# Reading a nanobody interface with tubulin-specific chaperone A

The target is tubulin-specific chaperone A from seed plants: MEGIMATIRNLKIKTSTCKRIIKEFHSYEKEVEREAAKTADMKEKGADPYDLKQQENVLAESRMMIPDCRKRLEASLADLKGTLAELEESNQKEGPEIEDARSTTAEVDNFFQTTEG

The starting nanobody is: QVQLVESGGGLVQPGGSLRLSCAASGFTFNRVYMNWVRQPPGKGLEWVSGIHPRGSAATYADSVEGRFTIIRDNDKKMVYLQMTSLKTEDTAVYYCAREDPFDFPLIYDPSAVEGQGTQVTVSS

This is the structural model for those sequences.
């Protein structure tokens, strides 16, 4: 009983982690777009070469956030699925936390299918 | 030695505002994501907001988006949470938490909370 309640609490945390990382991914996409536009504007206006190089480094770093974020989401999804499977093996198949976890799993799976491509 | 010290909590009426602070030391602050998490009475921890190491991108839980703003100051090693339009549902102990992008699998573990937290109470 108490072990099952602890596992359900962990499920909530892992579900929230997956949701967080999806939101972060979209925010990083917007950052990349903004930094790319800034870099393009600086080139068009003939910005100082030192300033442009610094901005190109910022843009390159922002682009690296995307694959890093995907790796974090993959790890978080695997962990969520494992916790959900543990509860199902203990015959805990219903409840708002479990429903949320299943919905989030489907969302992340769909995310990977639509963004790998 | 890692230290995270939260402050700025208090008692406020619905619709009010508060600004939480988190002073950090003992680690390379500008390399980590910083997050706010909260623990409502009788519930587990829930994530509130997070911010990229450079402060360039911030994310929010749906329940607080549009009302809360996370900010970081890497020179002062501080993270802030500006809260507005507070609701009774926002009542919780608030913690700041660091998240290293290279240390995974990283599932936030409530038992690994590093600060004492700061109490926010929203009540009539």
């Amino acid at each position: 009983m108490e072990g099952i309640m602890a596992t359900i609490r962990n499920l909530k945390i892992k579900t929230s982690t997956c949701k967080r990382i999806i939101k972060e991914f979209h925010s990083y996409e917007k950052e990349v777009e903004r930094e790319a536009a800034k870099t393009a504007d600086m080139k068009e206006k003939g910005a100082d070469p030192y300033d442009l190089k610094q901005q190109e480094n910022v843009l390159a770093e922002s682009r690296m956030m995307i694959p890093d974020c995907r790796k974090r989401l993959e790890a978080s999804l695997a962990d969520l699925k494992g916790t959900l499977a543990e509860l199902e093996e203990s015959n805990q198949k219903e409840g708002p936390e479990i429903e949320d976890a299943r919905s989030t799993t489907a969302e992340v799976d769909n995310f990977f299918q639509t963004t790998e491509g | 030695q890692v230290q995270l010290v939260e402050s700025g909590g208090g008692l406020v009426q619905p619709g009010g505002s508060l600004r939480l602070s988190c002073a950090a030391s003992g680690f390379t602050f500008n390399r980590v994501y910083m997050n706010w998490v909260r623990q409502p009475p009788g519930k587990g921890l829930e994530w509130v907001s997070g911010i990229h190491p450079r402060g360039s991108a911030a994310t929010y839980a749906d329940s607080v988006e549009g009302r809360f703003t996370i900010i970081r100051d890497n020179d002062k090693k501080m993270v802030y949470l500006q809260m507005t339009s507070l609701k009774t549902e926002d009542t919780a102990v608030y913690y700041c938490a660091r998240e290293d992008p290279f240390d995974f699998p990283l599932i936030y573990d409530p038992s690994a909370v590093e600060g004492q937290g700061t109490q926010v109470t929203v009540s009539s």

The site is a helical surface where charged target residues, including R20, K23, E24, E31 and R72, lie alongside the aromatic Y28. The nanobody meets it with all three binding loops (CDR1 to CDR3) and nearby framework. Numbering is sequential along each chain, with no antibody scheme applied. All structures and binding effects here are computed estimates that experiments would have to confirm.

Each variant is compared with the baseline, the best design so far.

## H52N

Binder H52 in CDR2 rests against target Y28 and M65. What happens when a smaller asparagine replaces it?

The mutation is predicted to improve binding and enters the baseline. N52 leaves M65 but stays against Y28 and adds a hydrogen bond to it, so a compact amide may fit this spot better than a ring.

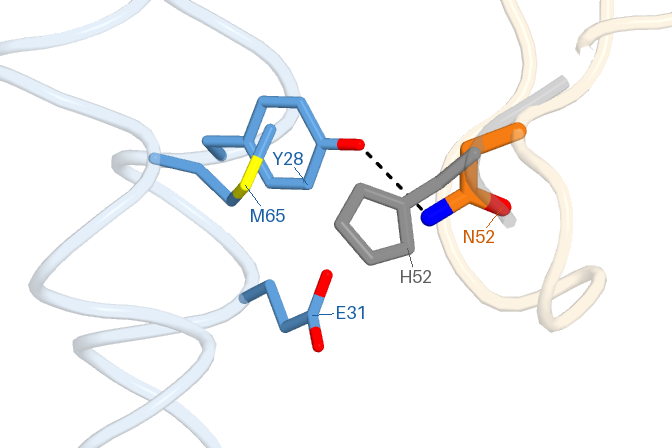
H52N beside target Y28, E31 and M65, with the old side chain gray, the new one orange and target residues blue. Throughout, dashed lines are the polar contacts of just the one model drawn; the text goes by what most predictions agree on, which may be fewer bonds.

## F104D

In CDR3, binder F104 lies against target R72. Can a negatively charged aspartate take over beside this arginine?

The variant is predicted to bind worse, so F104 stays. D104 forms no salt bridge and only grazes target T17 and R20. It probably gives up useful packing without gaining a charge partner.

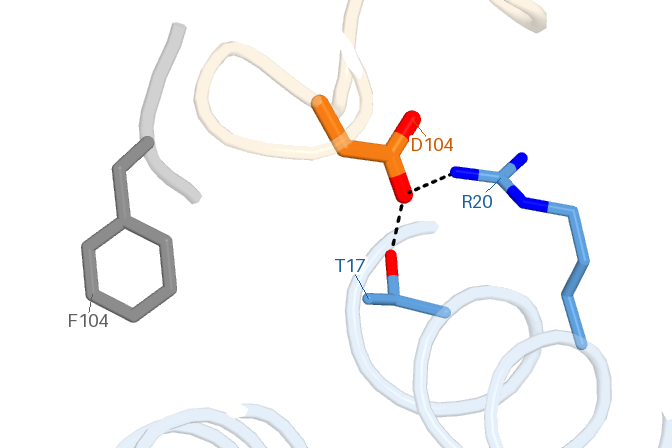
F104D near target T17 and R20, with the old binder overlaid on the new pose.

## S56H

Binder S56 in CDR2 hydrogen-bonds to target E31. How does a bulkier histidine compare?

Predicted binding is essentially unchanged, and serine remains. H56 keeps the bond and reaches target E61 and S62, but binder Y33 loses its hydrogen bond to target Y28. Gains and losses may cancel.

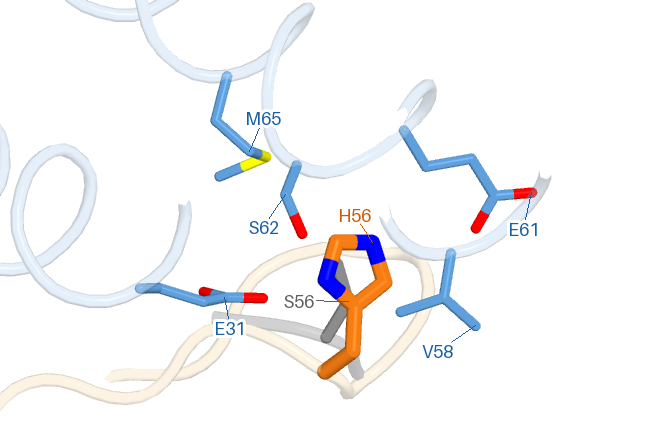
S56H near target E31, V58, E61, S62 and M65, with the old binder overlaid on the new pose.

## S56N

Would asparagine, another hydrogen-bond donor, serve in place of binder S56 opposite target E31?

This mutation is predicted to weaken binding and is dropped. N56 merely brushes target E31, E61 and M65. The hydrogen bond disappears, suggesting that a donor also needs suitable reach and orientation.

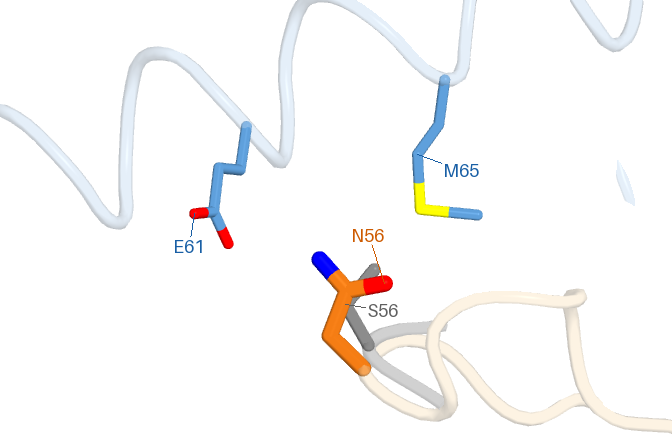
S56N near target E61 and M65, with the old binder overlaid on the new pose.

## Y108L

Binder Y108 in CDR3 makes only glancing contact with target I13, T17 and R20. What does a purely hydrophobic leucine do here?

It leaves predicted binding about the same, and the baseline keeps tyrosine. L108 settles against I13, a nonpolar contact that may be worth about as much as the ring's loose ones.

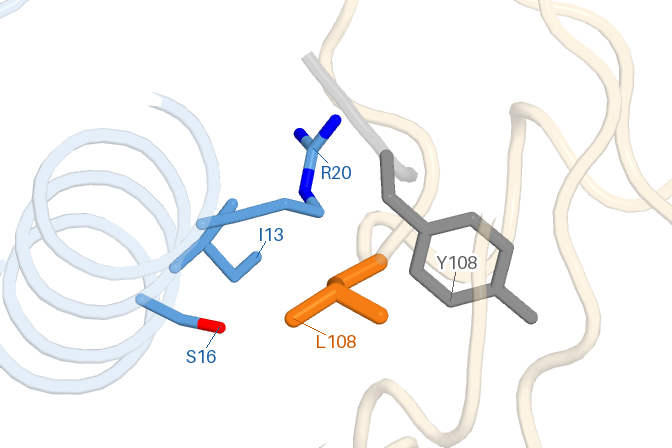
Y108L beside target I13, S16 and R20.

## S56Q+F102Y

Binder S56 still bonds to target E31, while F102 in CDR3 has no lasting target contact. What follows from lengthening the first to glutamine and giving the second a hydroxyl?

Together they are predicted to stabilize the complex, and both are carried forward. Q56 lies along E31 and makes a backbone hydrogen bond with target R34. Y102 hydrogen-bonds to target D68 and leans on R72. Either set of contacts could explain the gain, since neither mutation is tested alone.

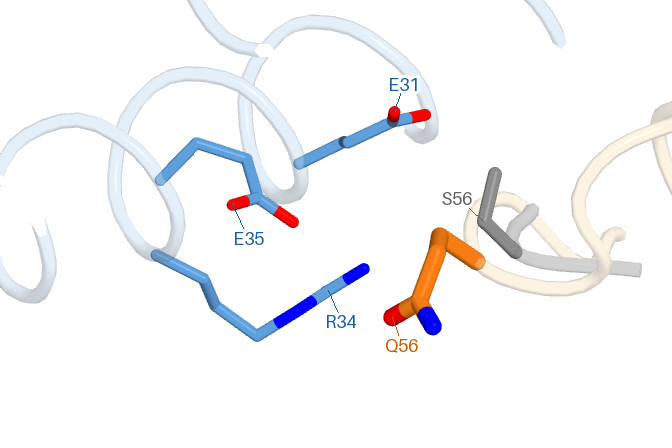
S56Q beside target E31, R34 and E35.

## P101A+Y108S

In CDR3, binder P101 sits against target R72 and shares a backbone hydrogen bond with it, while Y108 now contacts target I13 and S16. How does the loop respond to two smaller residues?

The pair is predicted to impair binding severely and is discarded. A101 hardly reaches R72, and S108 retains only I13. Lost packing and a more flexible loop are plausible causes, but the two effects cannot be separated.

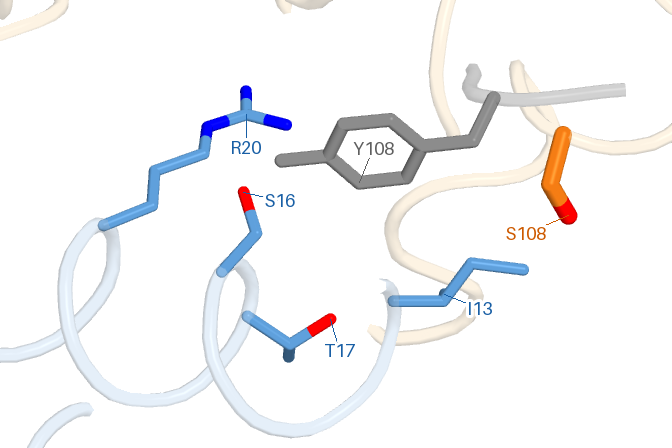
Y108S beside target I13, S16, T17 and R20.

## A57P

Binder A57 in CDR2 nestles against target S27 and Y28. Does a rigid proline suit this position?

Proline is predicted to destabilize the complex, so alanine stays. P57 touches the same residues, but neighboring binder Q56 loses its contacts with target E31 and R34. Proline's backbone constraint probably shifts the loop.

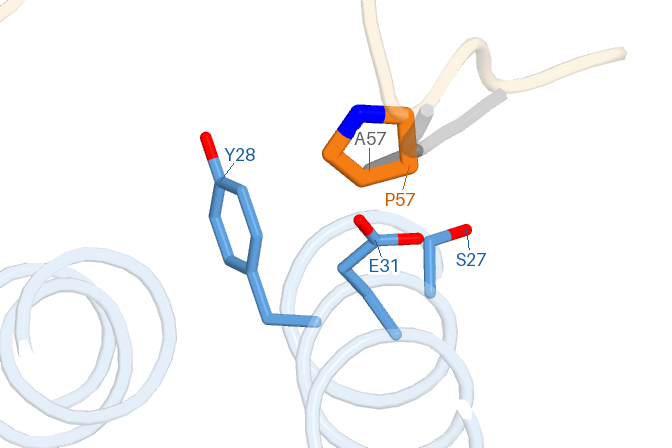
A57P beside target S27, Y28 and E31.

## P105E

Binder P105 in CDR3 only skims target I13. What is the effect of a longer, charged glutamate?

It is predicted to strengthen binding greatly and joins the baseline. E105 presses against I13 and forms a salt bridge with target K14, while binder F104 gains a backbone hydrogen bond with target R20. These gains apparently outweigh the nearby negative charge of target D79 and the loss of hydrogen bonds from binder Y33 and N52 to target Y28.

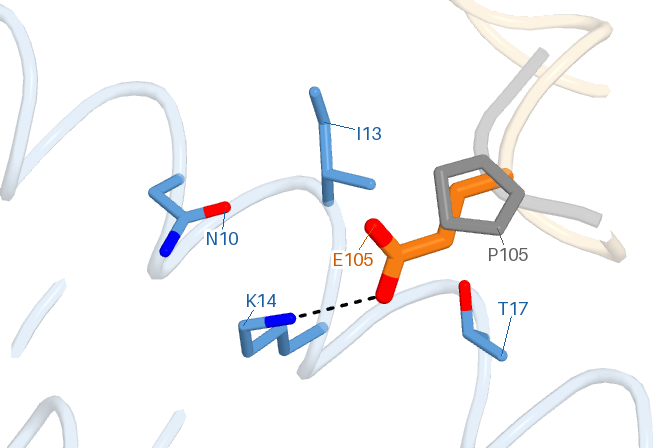
P105E beside target N10, I13, K14 and T17.

## R54Y

In CDR2, binder R54 forms a salt bridge with target E31 and touches V58. Can tyrosine, large but neutral, stand in?

The swap is predicted to impair binding, and arginine is retained. Y54 exchanges both contacts for a hydrogen bond to target E61, probably too little to replace a charge pair on this acidic patch.

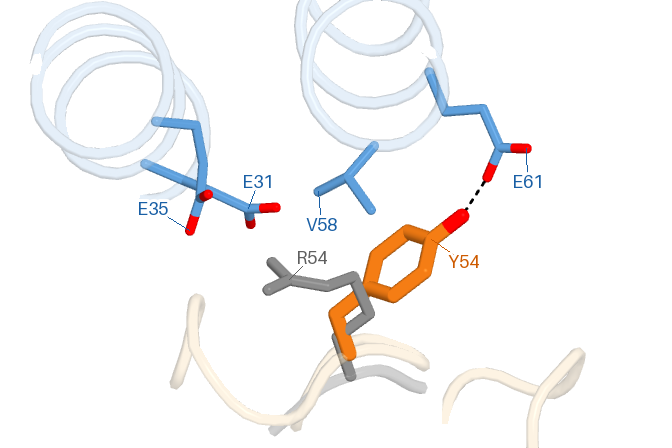
R54Y beside target E31, E35, V58 and E61.

## Y33H+R54Y

Binder Y33 in CDR1 now rests on target E24. What if it becomes histidine while tyrosine again replaces R54, the partner of target E31 and V58?

This variant is also predicted to bind worse than the baseline and is set aside. H33 scarcely meets target Y28, and Y54 again bonds to target E61. Because R54Y is unfavorable alone, the share due to histidine is unclear.

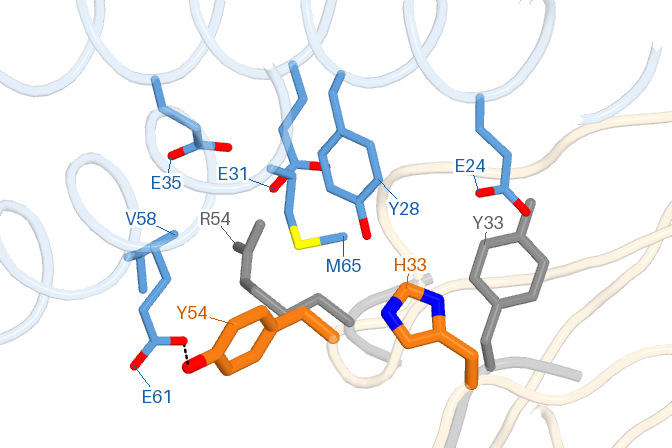
Y33H+R54Y beside target E24, Y28, E31, E35, V58, E61 and M65.

## Y33I

With binder R54 in place, can a branched isoleucine substitute for Y33 against target E24?

Isoleucine is predicted to weaken binding, leaving the baseline as it is. I33 loses E24 and only grazes target Y28, and binder Y108 loses a hydrogen bond to target R20. The shorter side chain likely cannot span the gap that tyrosine fills.

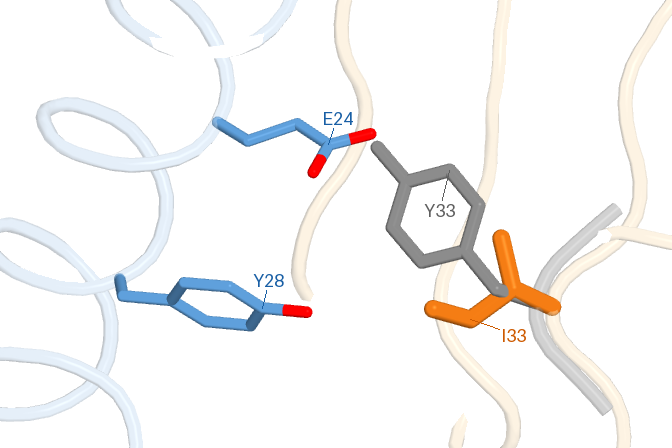
Y33I beside target E24 and Y28.

## R54S

How does a small, polar serine fare where binder R54 meets target E31 and V58?

It is predicted to destabilize the complex sharply and is not kept. S54 has no persistent target contact. Serine lacks both charge and reach, which may explain why it costs more than tyrosine does.

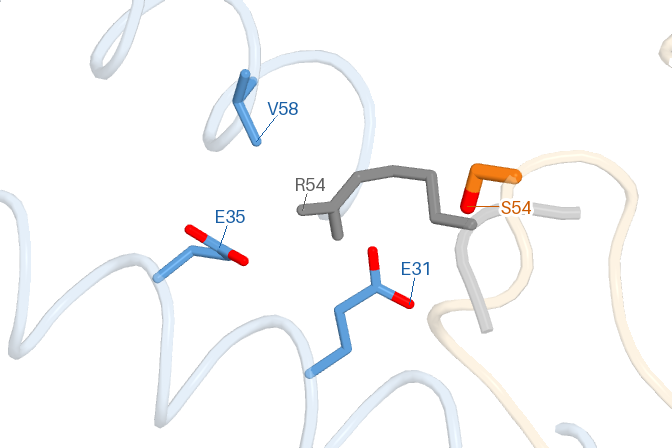
R54S beside target E31, E35 and V58.

## E99Y

Binder E99 in CDR3 forms a salt bridge with target R20 but lies near the like-charged target E24. What comes of removing both attraction and repulsion with tyrosine?

The variant is predicted to bind far worse, so E99 remains. Y99 lies against R20 and hydrogen-bonds to E24, but the salt bridge is gone, and binder F104 loses its hold on target R20 and R72. Those losses seem to outweigh the new hydrogen bonds here and elsewhere.

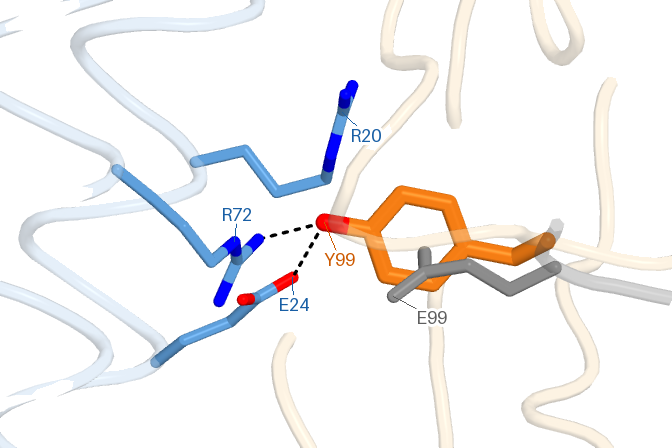
E99Y beside target R20, E24 and R72.

## P53D

Binder P53 in CDR2 has only faint contact with target Y28. Does changing it to aspartate matter?

The mutation is predicted to impair binding, and proline stays. D53 finds no steady partner, so direct contacts explain little. Proline may shape the loop, or a negative charge may be unwelcome near the target's glutamates.

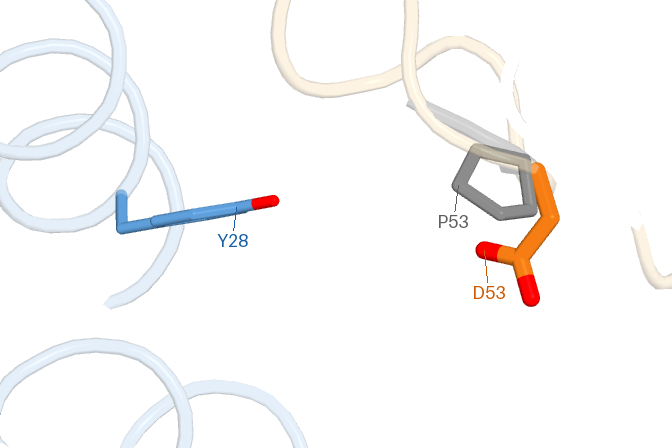
P53D beside target Y28.

## H52N+S56Q+F102Y+P105E

The best design overall carries these four mutations. It is predicted to bind far better than the start, and its interface is modelled with confidence.

Its sequence is: QVQLVESGGGLVQPGGSLRLSCAASGFTFNRVYMNWVRQPPGKGLEWVSGINPRGQAATYADSVEGRFTIIRDNDKKMVYLQMTSLKTEDTAVYYCAREDPYDFELIYDPSAVEGQGTQVTVSS

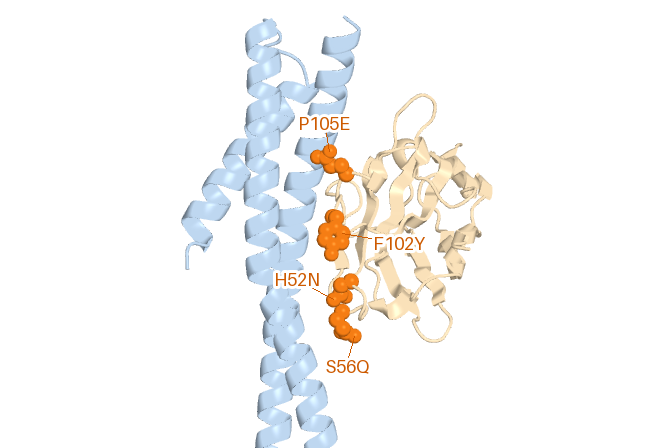
The final complex, with the target pale blue, the binder pale orange and side chains that differ from the start as orange spheres.

## What this target wants from a binder

The predictions favor charges matched to each part of the site: binder R54 opposite target E31, E99 opposite target R20, and E105 opposite target K14. Binder D62 and E65 also pair with target K23, though no variant tests them.

Between these anchors, they favor aromatic rings at binder positions 33 and 104, a compact amide at 52 and alanine at 57, the last two against target Y28. Binder Q56 and Y102 are supported only as a pair, and position 108 accepts leucine as well as tyrosine in the baseline where they are compared.

The predictions argue against neutral replacements for binder R54 or E99, aspartate at 53 or 104, asparagine at 56, proline at 57, isoleucine at 33, and shrinking 101 and 108 together. Added charge appears useful where it reaches an opposite charge, and a new hydrogen bond does not appear to repay the loss of an anchoring salt bridge.